# Designing a minibinder against a hydrogenase maturation protease

The target was a hydrogenase maturation protease from unclassified Planctomycetota, possibly a single domain of it.

Target sequence: MASRVVIVGVGNPLARDEGLGPRAIAVLKRRGLPDGVKAIDAGTDLLAAIPDLEGAERAVLIDAVQAGCEAGTIHRLTLDELLRKAAGGSDWRSAHDLTVVAAVRLAEAAGTPLPPTVVFGVEPGEVGLGEGLTPAVEAALDELVETVLAEVGAAG

Starting binder: QSEEERRELIEKIMALMAEYVEKRGGKISAENAEKFFELMEEVQNMSIEDLRKLYEELERAFR

Modelled complex:
């Protein structure tokens, strides 16, 4: 049964707030997903998760994104907006923005472009070696998960 | 020397990217060659820091 929507969390759980993507996936799975929705903890290996995205009608990507806002701030971008920011020299930064851009470009080059994709980025408070999210990012998880669930229930 | 390191990184990245496309059932065909060429140009314009990051990510995906 092909998934209608695939949610992918990207990040490194051993690097403090860079682990927010995988952590959000764990919370989503514990809460239960609507029919037709699949959640994937890609860790730092987004490229390996791409085949699951290519079969979906829509995709959601969860990642840590520095945009100069307060830690725990939730940003919503379309994939097109992310690609433009990466190309335009924006001060938006993701620990994984190069991997996301590469994944999109490689899927296009392979003749299997990704479905419409929305990115939820959360401002990190701290990155670097260590397990566990900072309190600000930890506090944002419930809102993030609720926002993602609303997104996957919304019409495109 | 930095230019040589940069060139070597670019070559390794391009090889891994081509391998990724092939493994996914795609081919560098006439139909998608232009998109692959565009990707290669983007890689050639990356900073050496970004090239190192991209190479490490690709290596993990394939190794």
């Amino acid at each position: 049964m092909a998934s209608r929507v695939v949610i992918v969390g990207v990040g490194n759980p051993l690097a403090r707030d860079e682990g927010l993507g995988p952590r959000a996936i764990a919370v989503l799975k514990r809460r239960g997903l609507p029919d037709g929705v699949k959640a994937i903890d890609a860790g730092t290996d987004l490229l390996a998760a791409i085949p699951d995205l290519e079969g979906a009608e829509r995709a959601v990507l969860i990642d840590a994104v520095q945009a100069g806002c307060e830690a725990g701030t939730i940003h919503r971008l379309t994939l097109d907006e992310l690609l433009r920011k990466a190309a335009g020299g924006s001060d938006w930064r993701s620990a994984h923005d190069l991997t996301v851009v590469a994944a999109v470009r490689l899927a296009e080059a392979a003749g299997t472009p990704l479905p419409p994709t929305v990115v939820f980025g959360v401002e990190p408070g701290e990155v670097g070696l260590g397990e566990g999210l900072t309190p600000a990012v930890e506090a944002a998880l419930d809102e993030l998960v609720e926002t993602v669930l609303a997104e996957v229930g919304a019409a495109g | 020397q930095s230019e040589e390191e940069r060139r070597e990184l670019i070559e390794k990245i391009m090889a891994l990217m081509a391998e990724y496309v092939e493994k996914r059932g795609g081919k560098i065909s006439a139909e998608n060659a232009e998109k692959f060429f565009e990707l290669m140009e983007e890689v050639q314009n990356m900073s050496i820091e970004d090239l190192r990051k991209l190479y490490e990510e690709l290596e993990r995906a394939f190794r």

Nothing was tested at the bench, so every structure and every effect on binding below is a prediction.

## Helices 2 and 3 against the target's helical face

The first design carried N32->S and E57->M and was predicted to interact with the target more strongly than the starting binder. The start had no reliable placement on the target. Now S32, in binder helix 2, lay against target A109, and M57, in helix 3, reached target L47, T99 and A103. A flexible, greasy methionine plausibly suited that largely nonpolar patch better than a charged glutamate, though the two changes were not separated. This became the template, meaning the best design so far and the base for further changes.

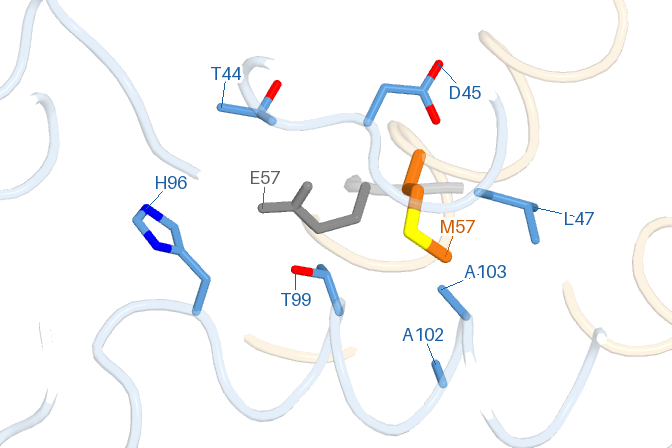
E57->M near target L47, T99 and A103, with the old side chain in gray, the new one in orange and target residues in blue. Here and below, any dashes link polar atoms that lie close in one sampled model; the text follows the consensus of the predictions, so the two can differ.

With L39->F in helix 2 and L58->I in helix 3, predicted binding was better. L39 had touched target A102, R105 and L106, whereas F39 rested on R105 alone. L58 had only grazed target L47 and L106, and I58 sat properly against both. Binder M57 also picked up target L98, while binder Y20 let go of target L47. A ring lying along an arginine and a snugger aliphatic fit could each have helped. Both changes went into the template.

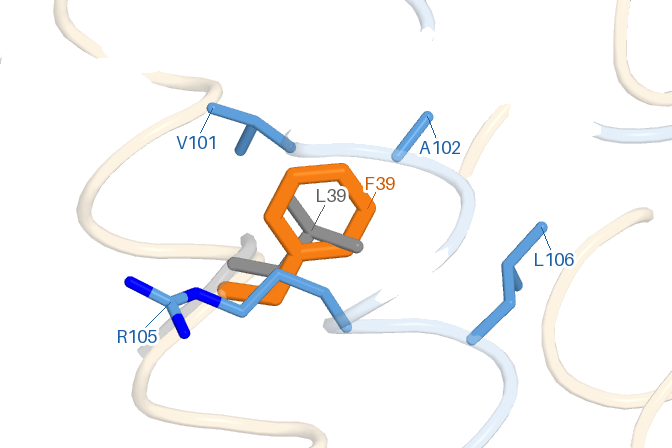
L39->F beside target A102, R105 and L106.

The K35->E variant, altered in helix 2, seemed in the model to bind far less strongly than the template. K35 had lain against target E108, and with glutamate there the binder had no dependable pose. The likely reason was that reversing the charge put two acids side by side. The template kept K35.

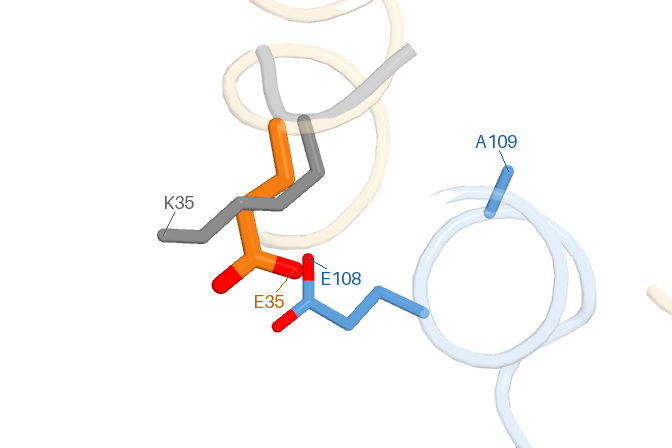
K35->E next to target E108 and A109.

## Helix 1 and the surrounding polar contacts

V21->W, in helix 1, came back as a predicted loss of affinity. V21 had sat against target A109 and A110. Tryptophan kept both contacts and added a hydrogen bond to the A109 backbone, so the contacts alone did not explain the loss. The large ring may have been awkward against such a shallow surface, and it was not adopted.

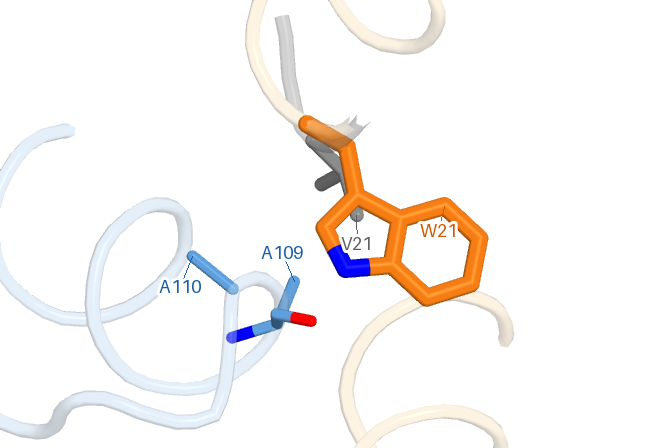
V21->W beside target A109 and A110.

Combining V21->I with R60->L was probably neutral for predicted binding. I21 touched the same two target alanines as valine. In helix 3, R60 had formed a salt bridge with target D45, which L60 only brushed, and binder Y20 gained a contact with target I50. Either the bridge was worth little or the gains offset it. The template stayed as it was.

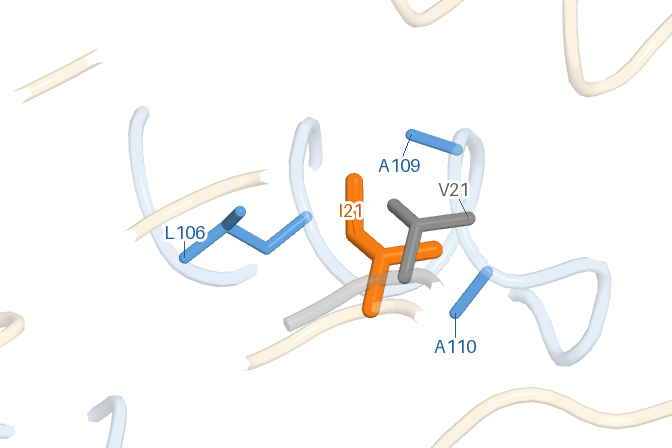
V21->I near target L106, A109 and A110.

In the modelled complex, the design with S32->V and E42->Y, both in helix 2, bound far less favorably than the template. S32 had been against target A109 and E42 had formed a salt bridge with target R105, but the variant could not be placed with any certainty. Tyrosine could not supply that charge pairing, and valine might have crowded the alanine. Either could have been responsible, and neither was kept.

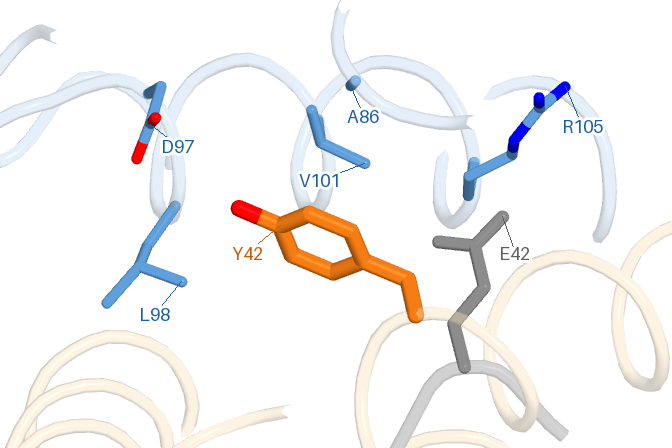
E42->Y near target L98, V101 and R105.

Carrying R24->F in helix 1, the binder formed a predicted interaction that roughly matched the template's. R24 had touched target P51 and made a salt bridge with target E54, while F24 found no lasting partner. That bridge therefore looked dispensable, as exposed ion pairs often are because water competes for both charges. The template kept R24.

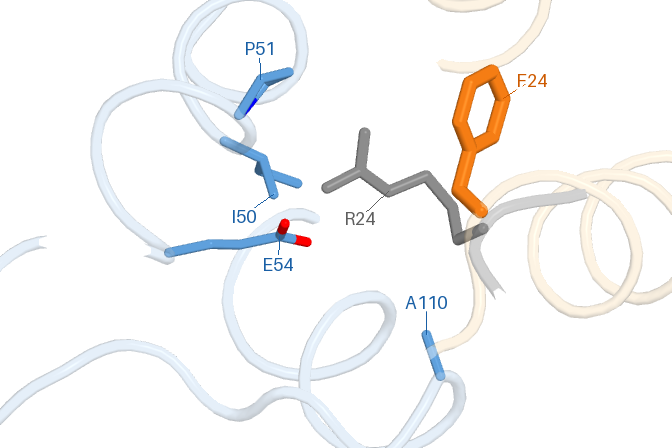
R24->F near target I50, P51, E54 and A110.

Under E42->R in helix 2 and D50->K in helix 3, computed binding was far worse. The binder had used E42 to pair with target R105 and D50 to touch target L98, and it now lacked a credible pose. Arginine facing R105 would be expected to repel it, although the second charge reversal prevented a clean attribution. Both were discarded.

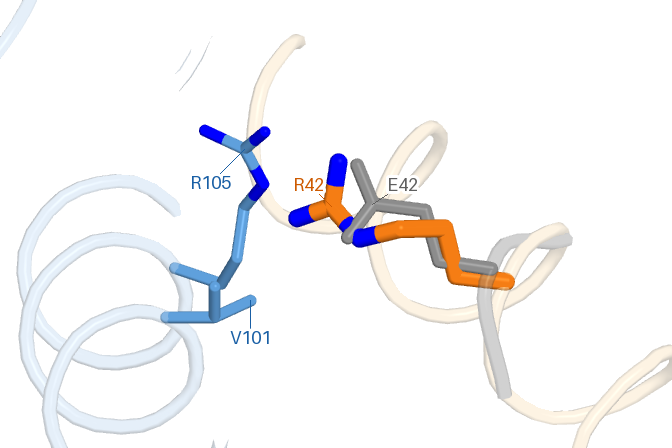
E42->R near target V101 and R105, with the variant laid onto the earlier design's pose.

## Helix 1 and the connecting loops

The variant with Y20->W and M46->V appeared to bind far less strongly in the prediction. Y20, in helix 1, had rested on target L106, and M46, in the loop between helices 2 and 3, on target L98. No trustworthy pose remained. Tryptophan may have been too bulky or valine too short, and the template took neither.

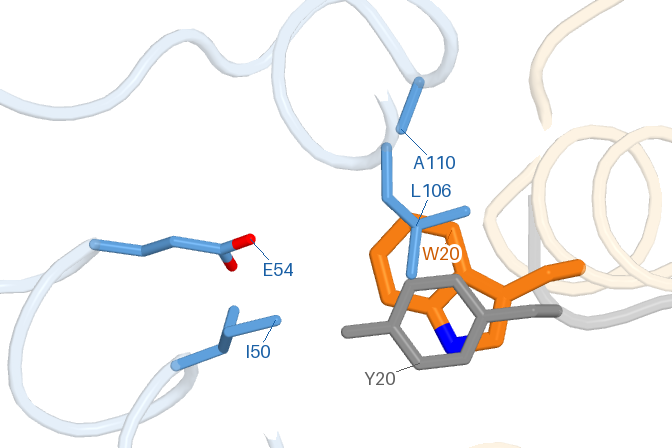
Y20->W near target I50, E54, L106 and A110.

K12->E, in helix 1, registered as a predicted affinity gain. Neither lysine nor glutamate made a persistent contact with the target, and the only new contact was between binder F39 and target L106. The contacts offered no direct explanation, though a shift in overall charge or helix packing was possible. E12 joined the template.

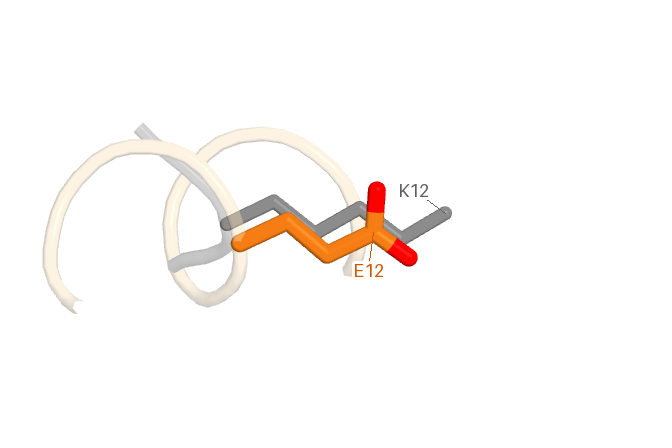
K12->E, with no target residue close enough to be drawn.

M46->L in the loop, together with D50->E in helix 3, probably made a worse binder, going by the prediction. Both original residues had sat against target L98, and both replacements only skimmed it. Elsewhere, binder G26 lost its backbone hydrogen bond to target A110, F39 left target L106, and E42 no longer lay along target R105. These conservative swaps seemed to have disturbed the seating of the whole binder, and they were dropped.

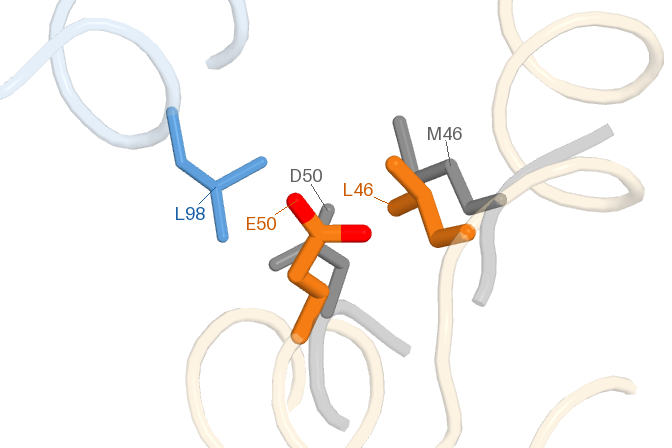
M46->L and D50->E around target L98.

When modelled with the target, the variant with R24->N in helix 1 and K35->R in helix 2 bound far less favorably than the template. R24 had touched target P51 and A110 and paired with target E54, and K35 had met target E108. The variant had no well-defined position. Since phenylalanine had been tolerated at 24, the lost bridge alone was an unlikely cause. Asparagine's weak helix propensity or arginine's bulkier tip might have mattered, and neither change was retained.

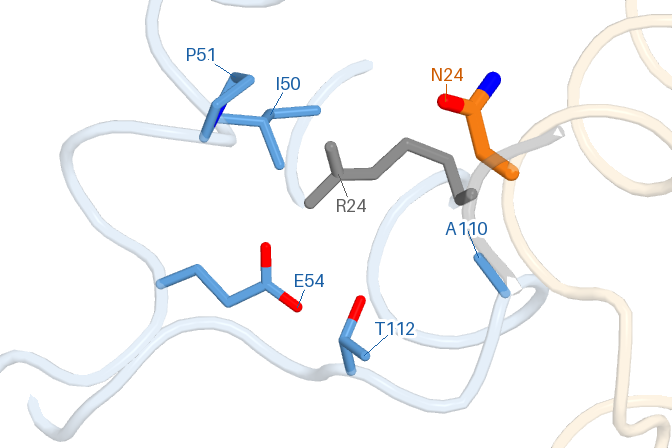
R24->N near target P51, E54, A110 and T112.

With Y20->L in helix 1 and K27->E in the following loop, the predicted interaction was far weaker than the template's. L20 still reached target L106, as tyrosine had, but E27 lost lysine's faint contact with target A110 and G111. The backbone bond from binder G26 to target A110 also went, as did F39's contact with target L106 and E42's packing along target R105. The pair was set aside.

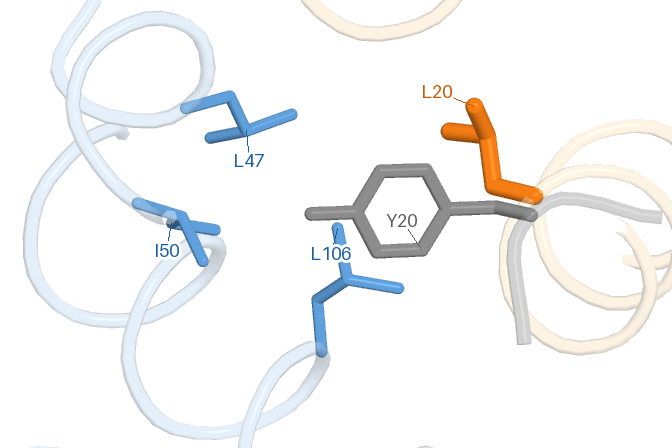
Y20->L with target L47, I50 and L106, in the design that also carried K27->E.

Under Y20->L alone, predicted binding was again far worse. Where Y20 had rested on target L106, the leucine variant gave no reliable pose, so this change was enough to do the damage without K27->E. Being hydrophobic was apparently insufficient here, and tyrosine's reach and flat shape probably mattered. Y20 stayed.

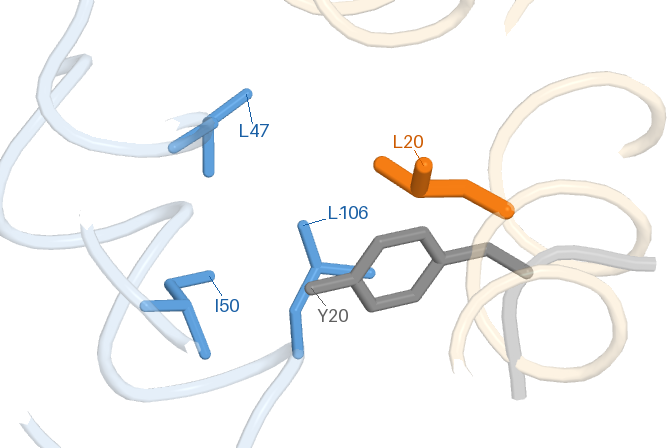
Y20->L on its own, near target L47, I50 and L106.

## The two ends of the helical face

The design pairing R24->F in helix 1 with K53->I in helix 3 seemed, as computed, to bind more strongly than the template. F24 gave up arginine's contacts with target P51, E54 and A110 and just brushed target T112. I53 lay against target L98, as lysine had. Binder Y20 regained target L47, and M57 traded target L98 for A102. R24->F had been neutral alone, which pointed toward isoleucine as a better, uncharged neighbor for L98. That comparison came from an earlier template, however, and K53->I was never tried by itself. Both changes were carried forward.

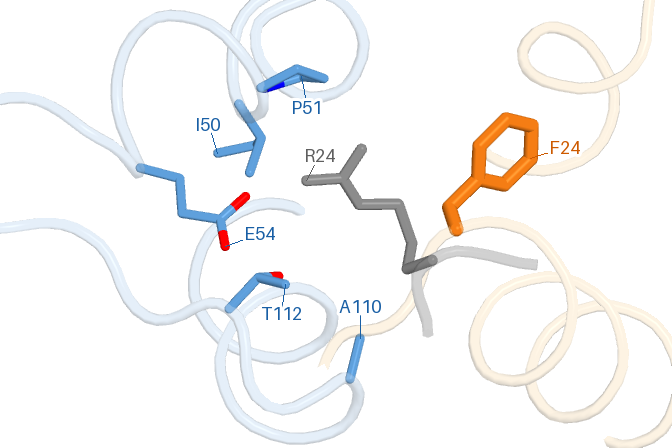
R24->F near target P51, E54, A110 and T112.

V21->P, in helix 1, came out as a large predicted loss of affinity. Proline still touched target A110, and two contacts appeared: a backbone hydrogen bond from binder K27 to target G111, and binder A61 against target L47. However, Y20 left target L106, M46 left target L98, and G26 lost its bond to target A110. Proline lacks the backbone NH that a helix relies on, so it probably distorted helix 1 and shifted the binder. V21 was retained.

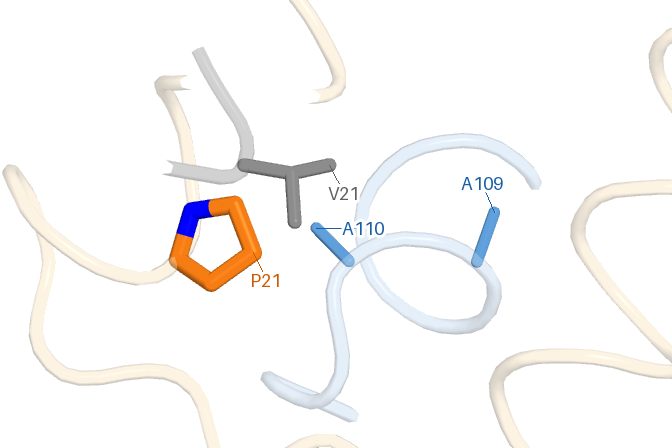
V21->P beside target A109 and A110.

L54->V, in binder helix 3, probably gave a better binder according to the model. Leucine had made only glancing contact with target L98 and A102. Valine settled against L98, and binder M57 gained target A103. The shorter side chain may have let helix 3 sit closer. V54 entered the template.

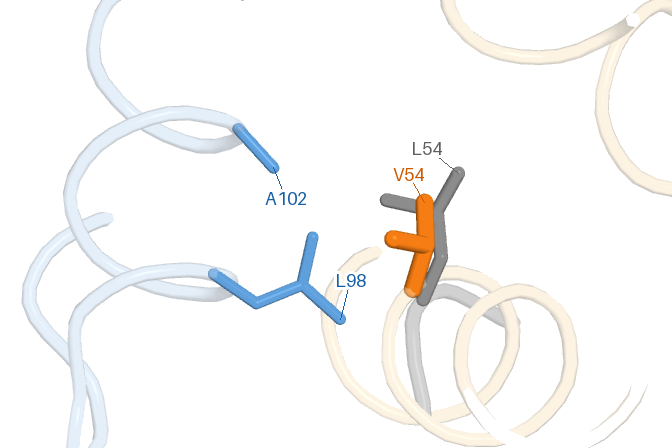
L54->V near target L98 and A102.

## What this target wants from a binder

The best design overall carried K12->E, R24->F, N32->S, L39->F, K53->I, L54->V, E57->M and L58->I. It had a confidently modelled interface and was predicted to bind far better than the start.

Final binder: QSEEERRELIEEIMALMAEYVEKFGGKISAESAEKFFEFMEEVQNMSIEDLRIVYEMIERAFR

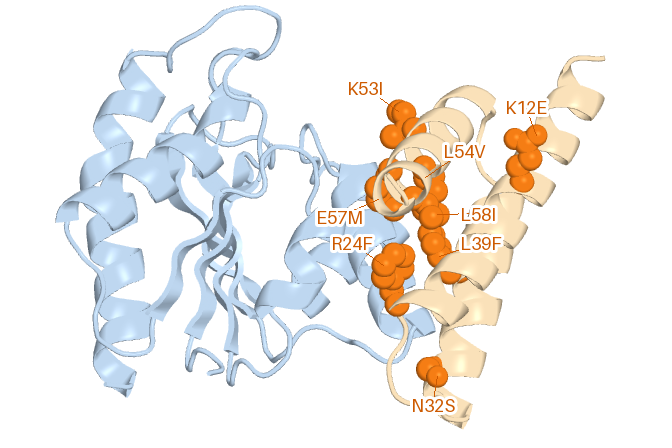
The final complex, with the target in pale blue, the binder in pale orange and side chains that differ from the start as orange spheres.

The predictions favored a well-fitted nonpolar surface over the target's helical face from L98 to A110. Target L106 was central, contacted by binder M17, Y20, F39 and I58, with Y20 also reaching target L47 and A110. Target L98 was covered by binder D50 and the branched I53 and V54, while the flexible M57 spanned target T99, A102 and A103. At the far end, binder F36 met target A109, a modest aliphatic residue at binder position 21 suited target A110, and binder G26 bonded to that alanine's backbone.

The predictions also favored keeping binder K35 beside target E108 and binder E42 paired with target R105, although E42 was only ever changed alongside another residue. The salt bridge from binder R24 appeared expendable, and that from R60 possibly so. They argued against an acid at binder position 35, leucine at 20, tryptophan or proline at 21, and swapping M46 and D50 together. Extra bulk or an added hydrogen bond did not guarantee better predicted binding, and the designs that fared well kept the central contacts intact.